Fitting a small helical binder to the strands of NapD

A phenylalanine sits on one of the strands of NapD, a chaperone from Rhodospirillales, offering its flat, oily ring to anything that lies across it. Nearby are isoleucines, a histidine and several acidic side chains. This mixed surface is the target for an 89-residue minibinder. All the structures and binding outcomes here are computed, and no experiment stands behind them.

The target sequence is: MGPEDIGELHIASLLVQRDPGQAGMVRDGLAGVPGAELQIEEGAKAIVTVEGASAGDIAEALTRIQLLPGVMSAVMVFHHQEAGEPDGGAERGVP

The starting binder is: SSEILKLIREVLRMFFSGENEEEFIKAVKEVIDALEKSDDPELKELAKILRELLEDLRENGDDKEDKEEALIKLAAFLAILFKLIRRNQ

Co-folded model of the target and the binder:
Amino acid sequence: MGPEDIGELHIASLLVQRDPGQAGMVRDGLAGVPGAELQIEEGAKAIVTVEGASAGDIAEALTRIQLLPGVMSAVMVFHHQEAGEPDGGAERGVP
Amino acid sequence: SSEILKLIREVLRMFFSGENEEEFIKAVKEVIDALEKSDDPELKELAKILRELLEDLRENGDDKEDKEEALIKLAAFLAILFKLIRRNQ
């Protein structure tokens, strides 16, 4: 909410599972989620990126994607934050 | 920077097509090399992560499920790289 939230960039990549026959429906639903972008689809799986100004924005987008018609599950694979130096090492790309 | 974006998009397209794994690995290595040559310390650090993910792929080459999982992680990370670099255009 404050200025510190405005100065951050958060990008997460999500593994989304859905029936391949519903890929079009899910794609349409993703277009309605601010900051979400479908990057890759294969079989029952898709990689979606979400971006926002805070970790809360990422969590909200994840929830919206989990609730989209056709989505069976959605989980975060990576979360990247371009922010202050104090947090830079905590979550960068280590699974 | 624009050149790195083209490389990443090419790698992602190879993933979609399911083409030759050796060319895919070679293309990922080109992305790693380009990131490592950058003056941006954040891009250099991201290159280390990408290299680790590539090693995971090579170590899991015999098991189809483990290999698919490693490919998905690699693609998921490349997608973040694409977004990060594009935002800096």

In the starting model, the binder's fourth helix does most of the work. Its A76 and F77 meet that phenylalanine, the target's F78, as does L53 from the third helix. Binder I80 and L84 lie against target I11 and H80, while binder K83, R86 and R87 pair with the target's acidic E37 and E51. Off to one side, binder L12, F15 and F16 gather around target I40. Each candidate below changes the binder and is compared with the baseline, meaning the best design so far.

Grafting K83V onto the starting design greatly improves its predicted grip on the target. The lysine, on the fourth helix, lies across target I11, T49 and E51 and forms salt bridges with E37 and E51. Valine gives up the bridges but keeps the contact with I11 and T49, and elsewhere binder I72 comes to rest against target L15. A likely reading is that this spot suits a compact, nonpolar group better than a long, charged one. Lysine pays to shed water as it enters an interface, and salt bridges do not always cover that cost. K83V becomes the baseline.

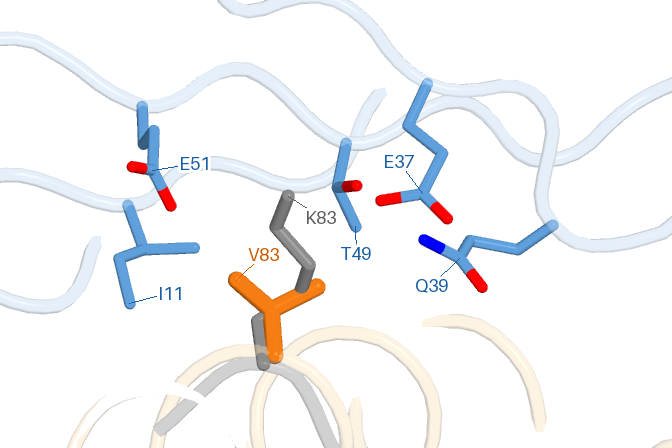
K83V with target I11, E37, Q39, T49 and E51, showing the old side chain in gray, the new one in orange and the target's residues in blue. In every panel, a dashed line is a polar contact in that particular model; the text counts only contacts that most of the models share.

The effect of E68M on predicted binding is about neutral. This glutamate, earlier in the same helix, forms a salt bridge with target K45, whereas methionine finds no lasting partner. Binder R9 gains hydrogen bonds to target Q39, while binder F15 and A76 lose touch with target I40 and I47, respectively. The gains and losses may cancel, or the bridge may simply be worth little. The baseline keeps E68.

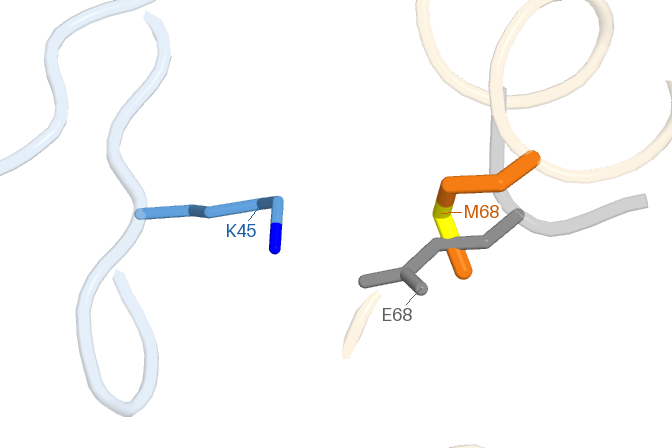
E68M beside target K45.

What N88Q produces is essentially unaltered binding in the model. The asparagine, at the end of the fourth helix, only grazes target E82. Glutamine carries the same amide on a longer arm and makes no consistent contact. So faint a touch apparently matters little, and the change is left behind.

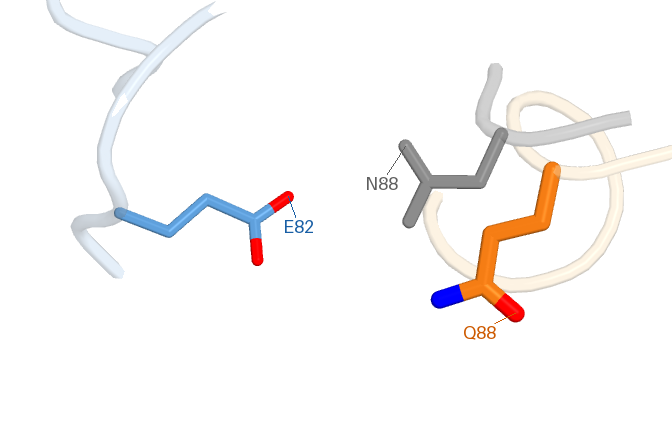
N88Q near target E82.

Binding-wise, the A79K variant is predicted to be severely impaired. The alanine sits in the middle of the fourth helix's binding face, against target Q39. With lysine there, the binder cannot be placed on the target with any confidence, so there are no new contacts to interpret. Plausibly, the helix lies so close to the target here that a methyl group fits and a long, charged chain does not. A79 stays.

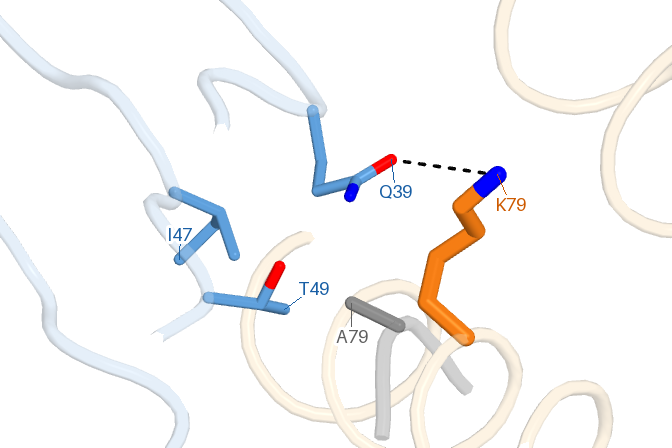
A79K with target Q39, I47 and T49.

In comparison to the baseline, the binder carrying F82Y shows a gain in predicted affinity. The change adds a hydroxyl to a ring on the fourth helix, and both rings merely brush target Q39. Elsewhere, R9 on the binder's first helix forms hydrogen bonds to the side chain and backbone of Q39, and binder A76 loses contact with target I47. Tyrosine may suit this polar neighborhood and help the arginine settle. However, the same bonds appeared with E68M for no net gain, so the contacts do not fully explain the result. F82Y joins K83V in the baseline.

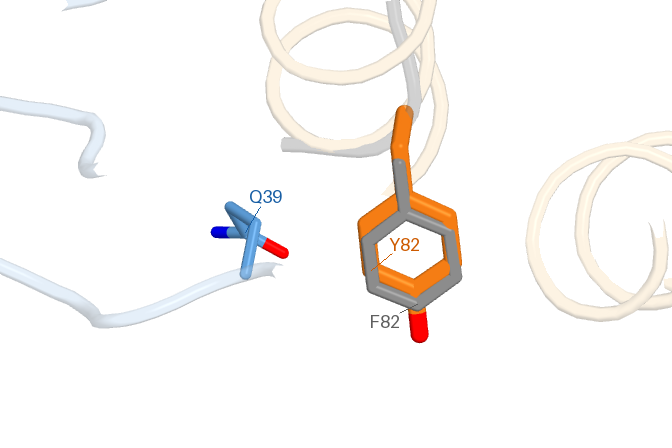
F82Y beside target Q39.

Grafting F77H onto the baseline leaves its modelled grip much as it was. Binder F77 rests against target F78, and histidine does the same. It is smaller and more polar than phenylalanine but still a flat ring, which may be all this contact requires. The baseline retains F77.

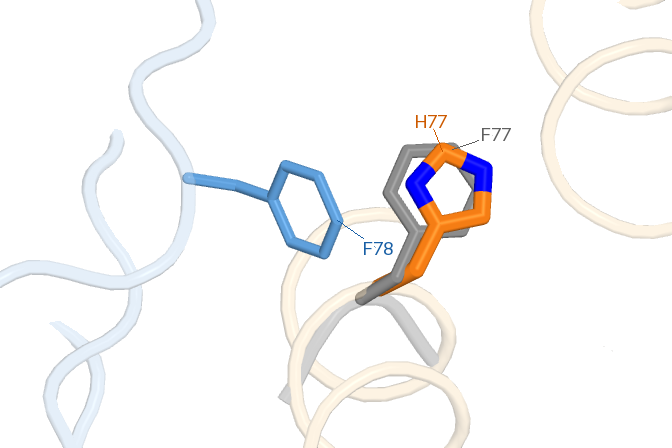
F77H against target F78, with the old binder laid onto the new pose.

The combined effect of E42S and Q89Y on predicted binding is negative. Binder E42, in the third helix, sits near target E82, a pairing of like charges that serine removes without making a contact of its own. At the binder's last position, neither glutamine nor tyrosine holds on to the target. Relieving a repulsion would ordinarily help, so the contacts do not account for the loss, and neither change can be singled out. Both are dropped.

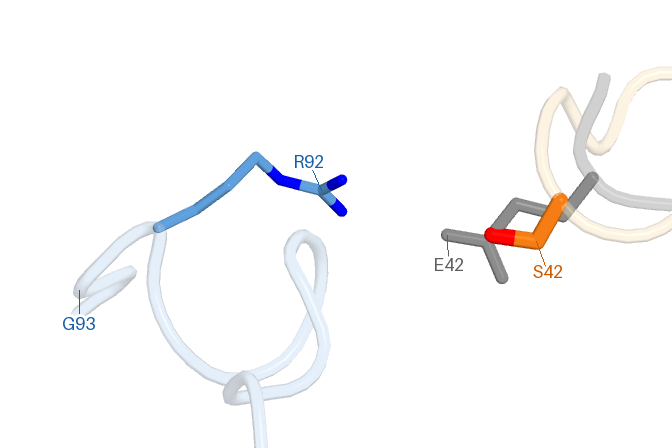
E42S with target R92 and G93.

What R9H produces, according to the model, is weaker binding. Arginine reaches from the first helix to hydrogen-bond with both the backbone and side chain of target Q39, and histidine makes no dependable contact at all. It is probably too short to span the gap, and it has fewer hydrogen-bond donors to offer. This suggests that the link to Q39 is useful in the current baseline, which keeps R9.

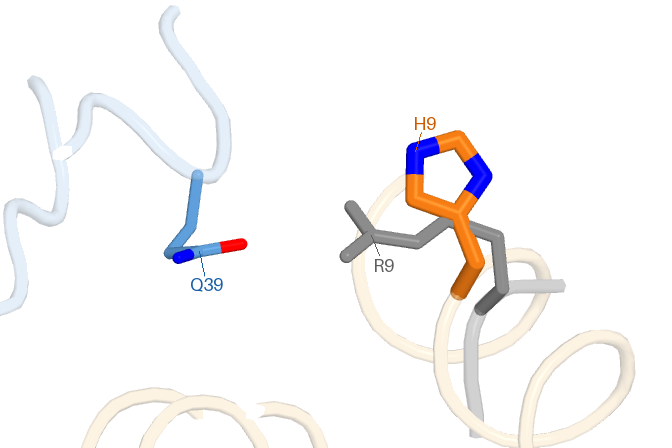
R9H near target Q39.

Binding-wise, the L84M variant is computed to be about unchanged. Leucine on the fourth helix lies against target I11 and H80, and methionine reaches the same partners. The two are nonpolar and similar in volume, so the position seems content with either a branched or a flexible chain. L84 remains.

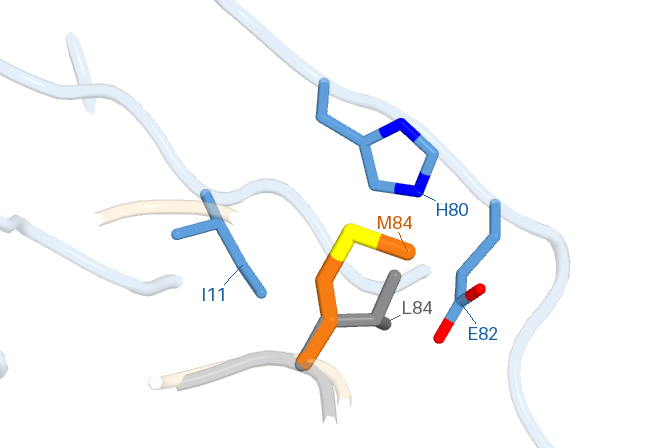
L84M with target I11, H80 and E82.

In comparison to the baseline, the binder carrying L46K and I80L shows higher predicted affinity. L46, in the third helix, has no regular contact with the target, but lysine there forms a hydrogen bond to target H80. At binder position 80, in the heart of the interface, isoleucine touches target I11, A12, S13, F78 and H80. Leucine trades S13 for H79 and keeps the rest. It branches farther from the backbone and generally sits more comfortably in a helix, so it may fit this patch better. The new hydrogen bond could equally be responsible, and the pair shares the credit. Both changes enter the baseline.

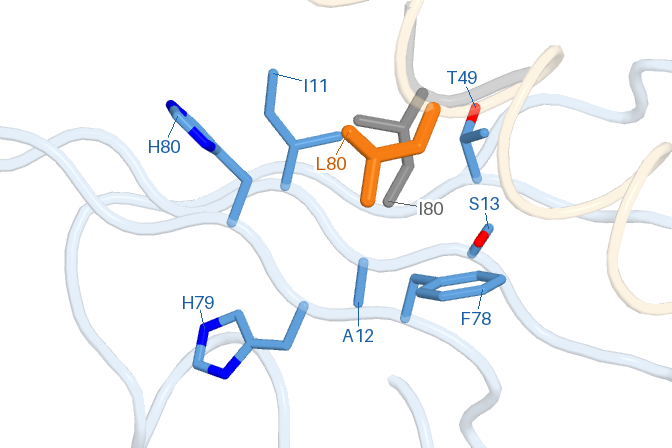
I80L among target I11, A12, S13, T49, F78, H79 and H80.

Grafting F16M onto the baseline makes little difference to its predicted grip. The phenylalanine, in the loop after the first helix, leans on target I40 and E42. Methionine keeps only I40. Covering the nonpolar isoleucine is perhaps the part that counts, and either side chain can do it. The change is not kept.

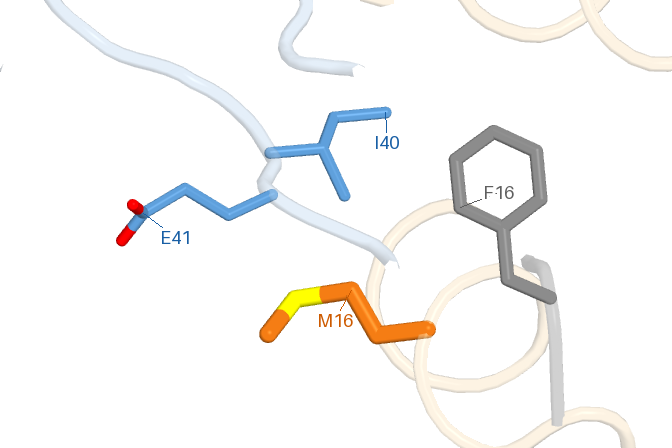
F16M with target I40 and E41, the old binder laid onto the new pose.

The effect of G18S on computed binding is roughly neutral. Neither glycine nor serine at this position, in the same loop, engages the target. Replacing a glycine can strain a tight turn, but the outcome gives no sign of that. The baseline keeps G18.

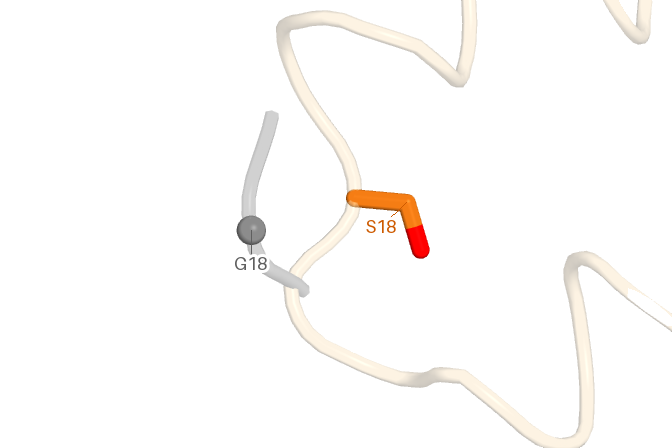
G18S, with the old binder laid onto the new pose and no target residue close enough to draw.

What S17K produces is much the same predicted binding. The serine is another loop residue without a partner on the target, and lysine finds none either. A positive charge might seem attractive against a protein as acidic as NapD, but here it is probably too far away to count. S17 stays.

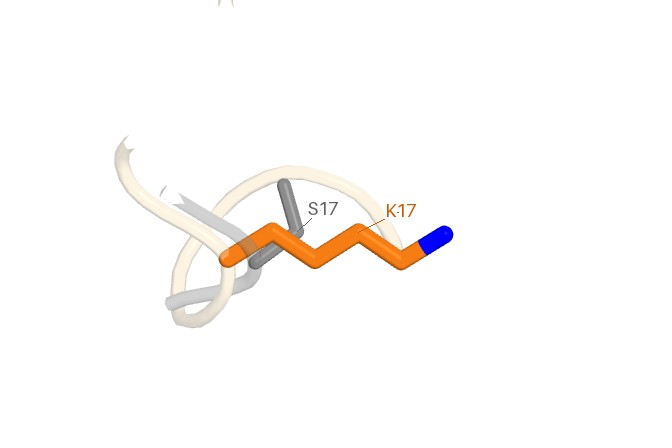
S17K, with no target residue close enough to draw.

Binding-wise, the variant combining S17K and E55K is also about unchanged in the model. The second change turns an acid into a base on the third helix. Neither position contacts the target before or after, though binder F15 slips away from target I40. Even this larger shift toward positive charge brings no evident benefit, and neither change is carried forward.

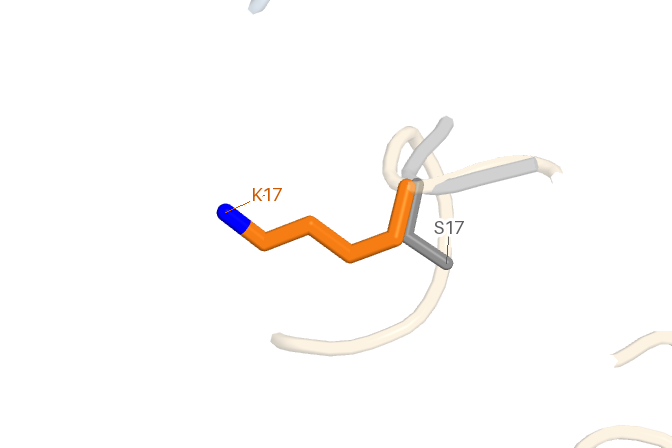
S17K in the candidate that also carries E55K, with no target residue close enough to draw.

In comparison to the baseline, the binder carrying L80S shows a loss of predicted affinity. Leucine covers target I11, A12, F78, H79 and H80. Serine gives up that packing and instead hydrogen-bonds to target S13, including through a backbone group. The bonds apparently cannot make up for leaving a largely nonpolar patch uncovered, which fits with both isoleucine and leucine serving well here. L80 is retained.

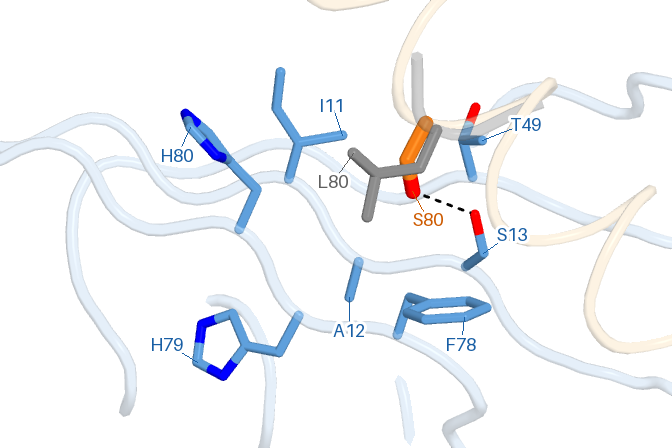
L80S among target I11, A12, S13, T49, F78, H79 and H80.

Grafting R13E onto the baseline leaves its expected grip about the same. This reverses a charge on the first helix, just one turn from R9, but neither arginine nor glutamate makes a persistent contact with the target. Arginine's value on this helix seems to depend on having a partner within reach. The baseline keeps R13.

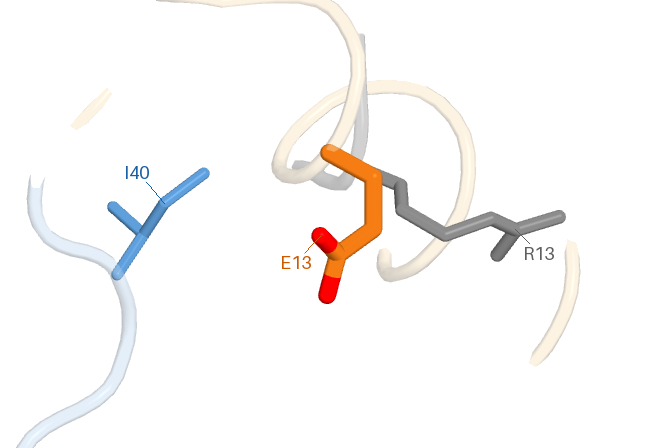
R13E near target I40.

The best design overall carries L46K, I80L, F82Y and K83V. It is predicted to bind far better than the starting design, and its interface is modelled with confidence.

Its sequence is: SSEILKLIREVLRMFFSGENEEEFIKAVKEVIDALEKSDDPELKEKAKILRELLEDLRENGDDKEDKEEALIKLAAFLALLYVLIRRNQ

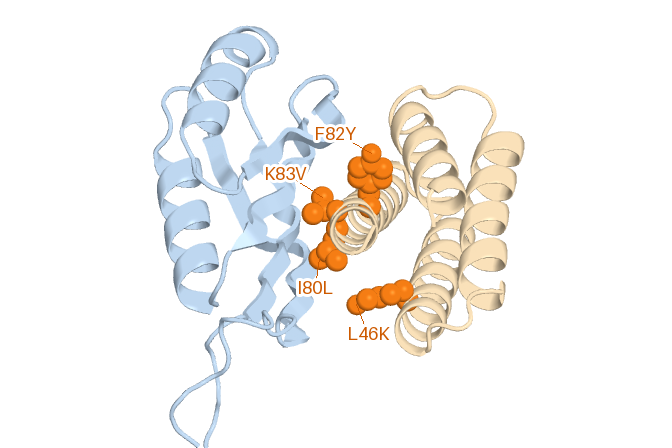
The whole final complex, with the target in pale blue, the binder in pale orange and the side chains that differ from the start as orange spheres.

The predictions favor a binder that lays a mostly nonpolar helix face across NapD's strands, especially over target I11 and F78. On the binder, that means a substantial aliphatic side chain such as leucine at 80, a compact valine at 83, leucine or methionine at 84, and a ring at 77, with the small alanines at 76 and 79 letting the helix lie close. In the loop, either phenylalanine or methionine at 16 can cover target I40.

Around that core, the models favor polar groups in particular places: arginine at binder position 9 reaching target Q39, tyrosine at 82 nearby, and possibly lysine at 46 meeting target H80. Binder R86 and R87 keep their salt bridges to target E37 and E51, although their worth is untested. The predictions argue against lysine at 79 or 83, serine at 80 and histidine at 9, and they offer little reason to add positive charge at positions that never reach the target.